# Edits to a minibinder against an antibiotic biosynthesis monooxygenase family protein

The target is an antibiotic biosynthesis monooxygenase family protein from Acidibrevibacterium fodinaquatile.

Target sequence: MFVVIFEVLPAPGQQETYLALAASLRGVLEGIAGFRSVERFAALARPGWLLSLSFWETEAALITWREQGDHQTAQMRGRWEIFSDYRLRVGRLAPAPGPRSLGLAMAEPGHELAPGGEAFESLYRPGHRVGLYPVAAMAAREGQMVEVLRDYGPKRRDEAPRR

Starting binder: SEEEDEEERRRARRNLRRILKFMRGAIAAAKARGRDVDEVARKMAEGLLEEYEKNGVAEKLGVSPEALRREIERELEEMKRRR

Co-folded model of the target and the binder:
């Protein structure tokens, strides 16, 4: 099981446009063999930041999607100014921490996430939250370990798809 | 005011044009990969219209919800034919 952790800061006045575009692109995602799910969240500590969290059966499926989508992502930021910044991480769900691990934890409504990470709340399911944690804060006892395979943004391009 | 309403309509129209342009690229990519373009386009329209209903975009554009749905569906049909 693989995960894409896509954090996006929509440009001022463009959150509605970004969410509408993301909603329209869901149909393309659902047509990719190996796609499992996607959910979007709002960051609780960073005003304006959104998280798109998606799960994929195979790395090949998500690589194919990201290779096509990276050009469109660059255009949305630069030419179209729909968002100001982003960070995209590709990870593999792992039973234990590795060299480039992070923690991923989920909480149902009424339950609290452990401290030491950043919390996000679902835009679709009120009160459902996800937390992203540095390995040190997870202590390997809570949530799911994720081994980061790629980590890139508009400036950090070494691990971005090449096309 | 009428001036504020006109500006909101123009902004909503610009945003819809941007969204449709990005959707064109996505449909072309789906077609090139041999995916069910009709199903992809239908789901794209559903997603966009759900979000637009939530935010009252038809009212901002000065059109009925039915007219907006027809416009979006027409645009997506044209995109399927181009590639």

All structures and binding outcomes here are computer predictions, not measurements.

## 1. Asn15→Leu

Asn15, in the binder's first helix, rests against target Thr17 and hydrogen-bonds to it. The leucine mutant is a far poorer predicted binder and has no reliable pose. Leucine is similar in size but cannot make that hydrogen bond, which may explain the loss.

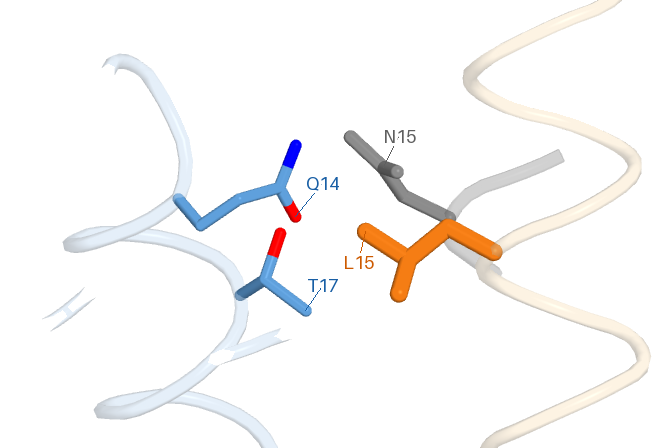
Asn15→Leu beside target Gln14 and Thr17, with the old side chain gray, the new one orange and target residues blue. Throughout, dashed lines are the polar contacts of just the one model drawn; a bond that most other predictions lack is treated as absent in the text.

## 2. Val40→Tyr

Val40, in the binder's second helix, only grazes target Gly27 and Val28. Computed binding is about the same with tyrosine, so the parent stays. The ring meets target Val28 and the side chain hydrogen-bonds to target Gln72. Losses elsewhere, including binder Arg35's bond to the target Val28 backbone, may offset these gains.

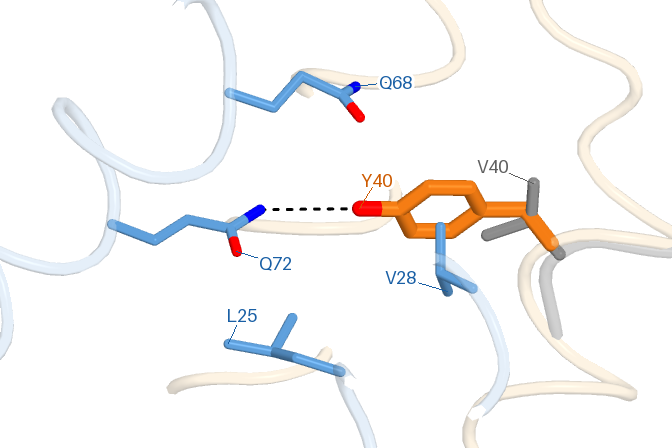
Val40→Tyr near target Val28 and Gln72, with the old binder overlaid on the new pose.

## 3. Gly47→Glu

Binder Gly47, in the second helix, lightly brushes target Ala23 and Ser24. Predicted binding is much weaker with glutamate, and no convincing complex forms. The helices probably approach too closely here to admit a long, charged side chain.

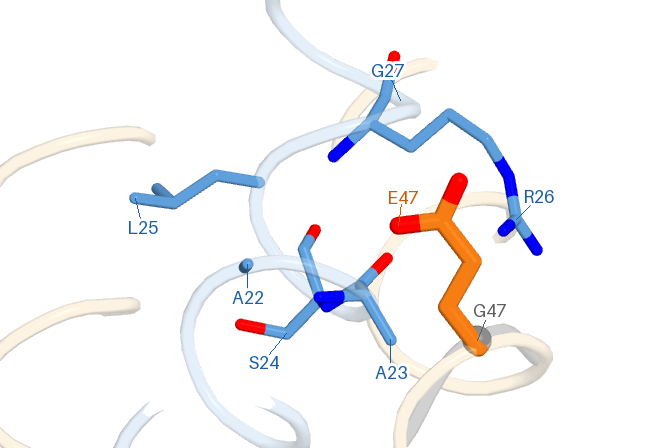
Gly47→Glu near target Ala23 and Ser24, with the mutant overlaid on the parent's pose.

## 4. Met23→His

From the binder's first helix, Met23 leans on target Ser24. The histidine mutant badly underperforms in silico, leaving its placement uncertain. A rigid, polar ring may be unable to fill the space that flexible methionine occupies.

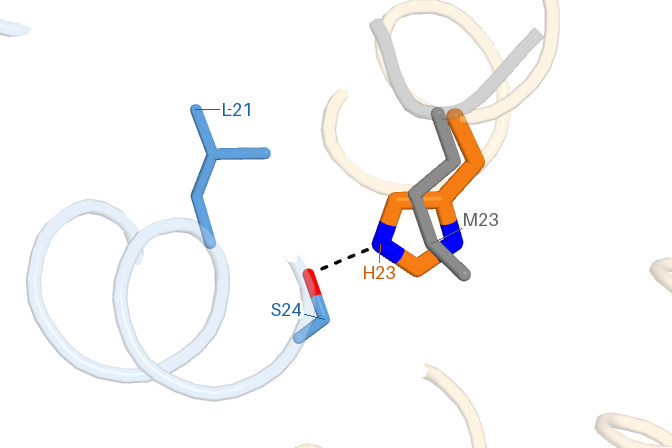
Met23→His beside target Leu21 and Ser24.

## 5. Ile19→Tyr

Binder Ile19, a helical turn before Met23, touches target Thr17. Tyrosine is predicted to be very harmful, and the mutant finds no dependable pose. Its large ring would plausibly crowd the target helix.

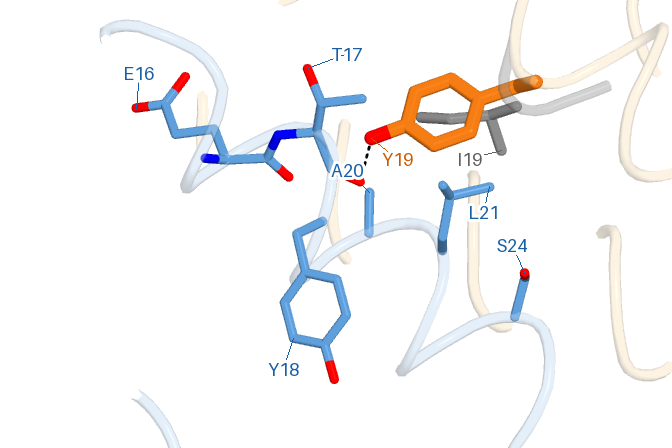
Ile19→Tyr among target Thr17, Ala20 and Leu21.

## 6. Met44→Asn

Met44, in the binder's second helix, lies across target Ser24 and Val28. The asparagine mutant outperforms the parent in silico and replaces it. Asn44 touches target Ser24 and Leu25 and hydrogen-bonds to the backbone of Ser24, Arg26 and Gly27. This stretch of target helix seems to expose backbone groups that a short amide can engage and methionine cannot.

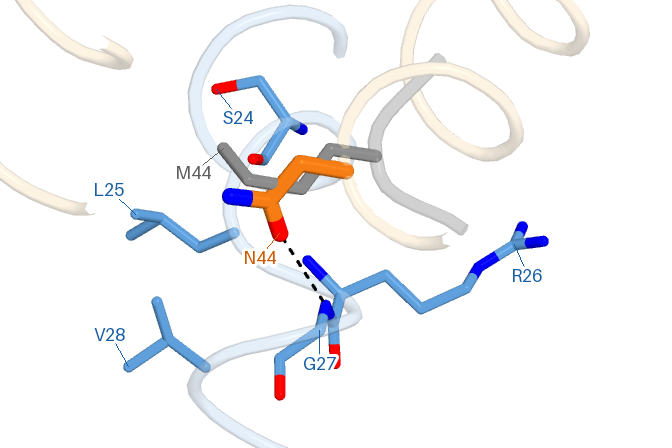
Met44→Asn against the target stretch from Ser24 to Val28.

## 7. Gly25→Tyr

Gly25, in the binder's first helix, has only marginal contact with target Gln72. Tyrosine is predicted to be harmless but no help, and the parent is kept. It too merely skims Gln72, suggesting that the added bulk lies mostly outside the interface.

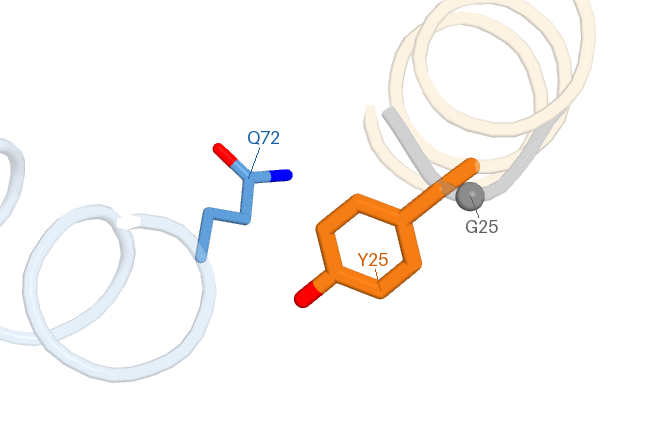
Gly25→Tyr near target Gln72.

## 8. Arg18→Ala

Binder Arg18, in the first helix, rests on target Trp80, and in this parent it no longer has its initial hydrogen bond to target Gln14. Computed binding goes up with alanine, and the edit is carried forward alongside Asn44.

Ala18 still touches Trp80. Binder Arg14 now reaches that ring and hydrogen-bonds to the target Arg79 backbone, while binder Asn15 gains a bond to target Gln14. Removing the long side chain probably makes room for these neighbours.

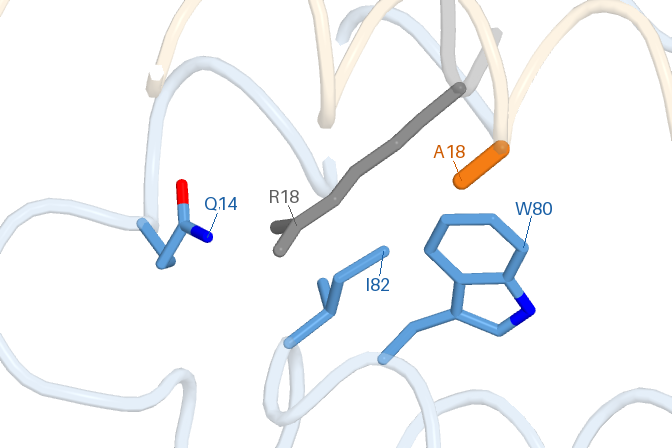
Arg18→Ala among target Gln14, Trp80 and Ile82.

## 9. Asn44→Leu

In the parent, binder Asn44 touches target Ser24 and Leu25 and hydrogen-bonds to the backbone of Ser24, Arg26, Gly27 and Val28. With leucine, predicted binding is far weaker, so asparagine stays.

Leu44 contacts target Ser24, Leu25 and Val28 but makes no hydrogen bonds, and binder Arg14 loses its hold on target Arg79 and Trp80. Since both methionine and leucine trail asparagine, backbone bonding seems to matter more here than hydrophobic contact.

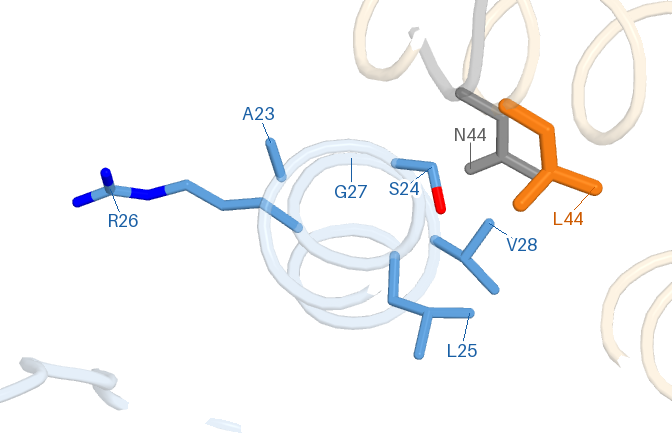
Asn44→Leu against the target stretch from Ala23 to Val28.

## 10. Phe22→Leu

Phe22 projects from the binder's first helix to meet target Leu21, Gln72, Gln75, Met76 and Trp80. The leucine mutant is a poorer predicted binder. It keeps Leu21, Gln72 and Gln75, and its backbone hydrogen-bonds to Gln72, but Met76 and Trp80 are out of reach. The smaller side chain probably underfills this pocket between target helices.

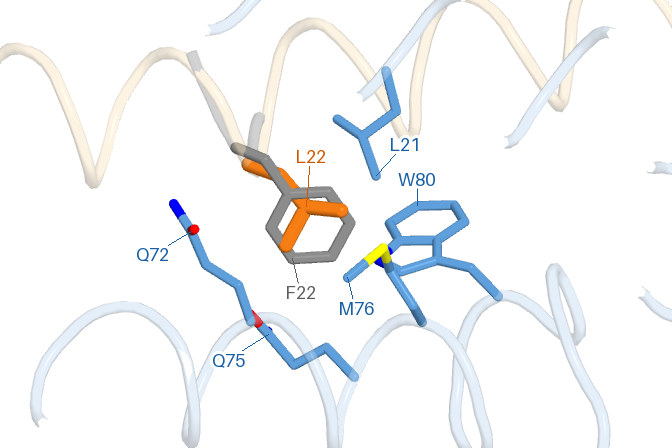
Phe22→Leu among target Leu21, Gln72, Gln75, Met76 and Trp80.

## 11. Leu48→Glu

Leu48, in the binder's second helix, covers target Ala20 and Ser24. Computed binding drops sharply with glutamate, and the mutant has no trustworthy pose. These small target residues offer no countercharge, so burying a carboxylate against them is likely costly.

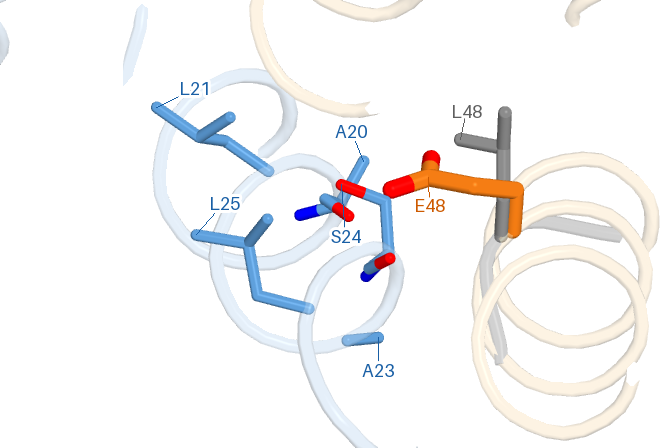
Leu48→Glu near target Ala20 and Ser24, with the mutant overlaid on the parent's pose.

## 12. Lys21→Ala

Binder Lys21, in the first helix, hydrogen-bonds to target Gln75 and lies against target Trp80. Predicted binding is stronger with alanine, and this mutant becomes the parent.

Ala21 itself hardly reaches target Gln72 and Trp80. Elsewhere, binder Ala18 gains contact with target Met76, and binder Ala29 with target Gln68. Binder Phe22 trades target Gln75 and Trp80 for Leu25. The benefit is probably indirect, with the shorter side chain letting the helix settle differently.

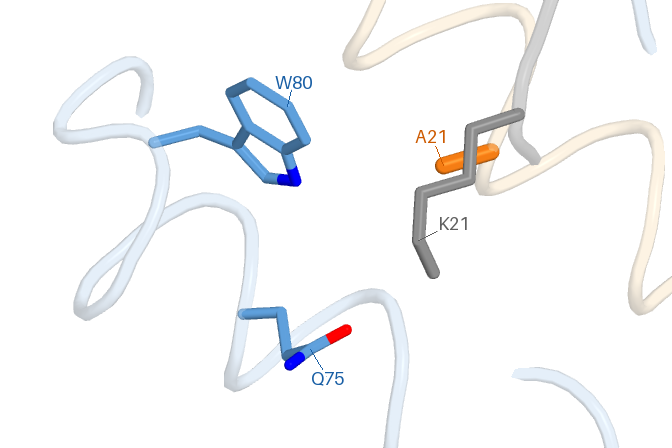
Lys21→Ala beside target Gln75 and Trp80.

## 13. Phe22→Gln

Binder Phe22 now sits among target Leu21, Leu25, Gly69, Gln72 and Met76. Glutamine is predicted to be very harmful, and no credible binding pose emerges. Together with the milder loss from leucine, this suggests that the pocket needs both bulk and a nonpolar surface.

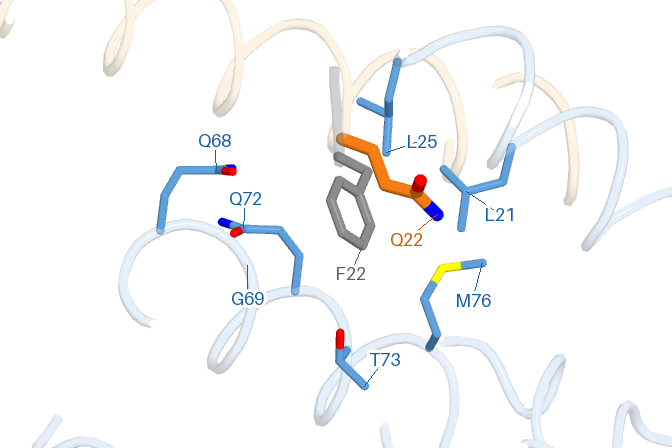
Phe22→Gln among target Leu21, Leu25, Gln72 and Met76, with the mutant overlaid on the parent's pose.

## 14. Asn15→Gln

Binder Asn15 touches target Thr17 and hydrogen-bonds to both it and target Gln14. The glutamine mutant underperforms severely in silico and cannot be placed reliably. Glutamine keeps the amide but lengthens it, whereas leucine kept the size and lost the amide, so the site appears to require both the right chemistry and the right reach.

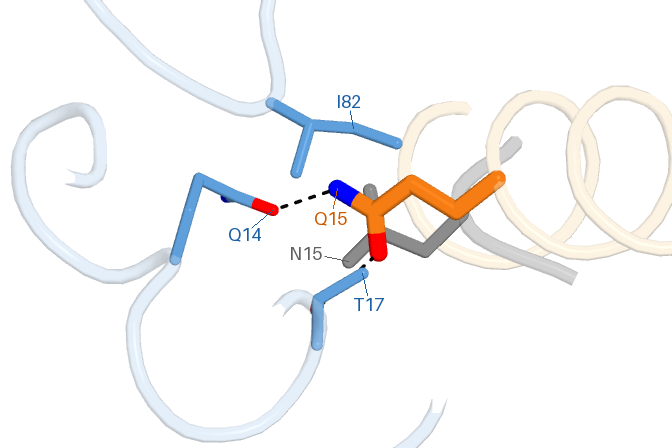
Asn15→Gln near target Gln14, Thr17 and Ile82.

## 15. Lys43→Asn

Lys43, in the binder's second helix, contacts target Gly27; its initial salt bridge to target Glu30 is absent in this parent. Asparagine makes a much poorer predicted binder.

Asn43 still touches Gly27, but binder Ala26 and Arg35 lose packing with target Val28, and binder Arg14 loses its bond to the target Arg79 backbone. The local contacts do not explain so large a drop. Asparagine's low helix propensity or the loss of charge near Glu30 may contribute.

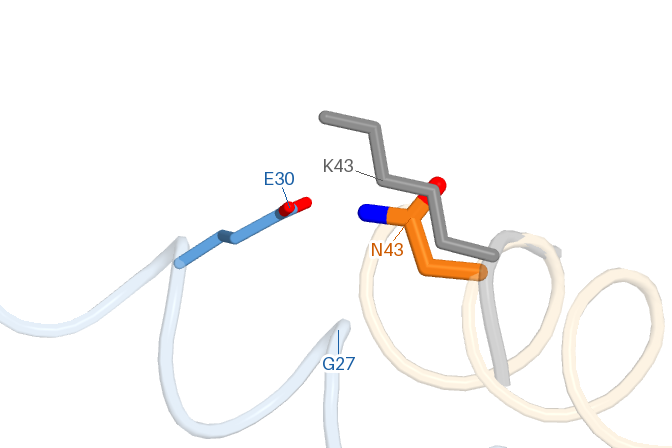
Lys43→Asn beside target Gly27 and Glu30.

## 16. Ala26→Ile

Ala26, in the binder's first helix, sits against target Val28. Computed binding goes down steeply with isoleucine, and the parent stands.

Ile26 touches both target Leu25 and Val28. However, binder Arg14 and Arg35 lose their bonds to the backbone of target Arg79 and Gly27, respectively, and binder Ile19 leaves target Ala20. The branched side chain may wedge the surfaces apart.

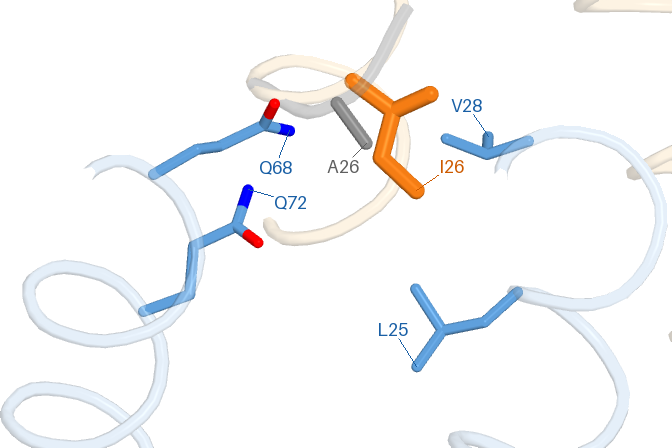
Ala26→Ile among target Leu25, Val28, Gln68 and Gln72.

## The final design and what the target favors

The best design is mutant 12, which carries Met44→Asn, Arg18→Ala and Lys21→Ala. It is a far better predicted binder than the start, with a confidently modelled interface.

Final binder: SEEEDEEERRRARRNLRAILAFMRGAIAAAKARGRDVDEVARKNAEGLLEEYEKNGVAEKLGVSPEALRREIERELEEMKRRR

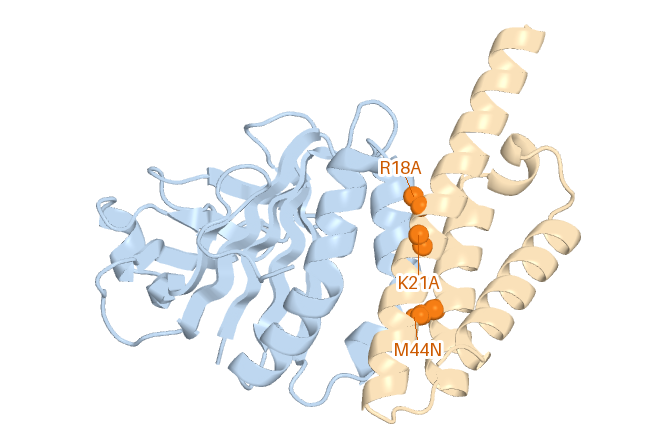
The whole final complex, with the target pale blue, the binder pale orange and side chains that differ from the start as orange spheres.

The predictions favor an interface anchored by binder positions 15, 22 and 44. Position 22 prefers a large nonpolar ring between target Leu21, Leu25 and Met76. Asparagine suits position 44, bonding to the target backbone between Ser24 and Val28, and position 15, bonding to target Gln14 and Thr17.

Around these anchors, the predictions favor keeping the binder's nonpolar Ile19, Met23 and Leu48 against target Ala20, Leu21 and Ser24, and keeping its Lys43. Alanine is preferred to long basic side chains at binder positions 18 and 21, near target Trp80. Binder positions 25 and 40 accept tyrosine without predicted gain.

The edits to avoid are those that add bulk at binder positions 19, 26 or 47, bury an acid at 48, put a polar ring at 23, shrink the ring at 22, or replace either anchoring asparagine.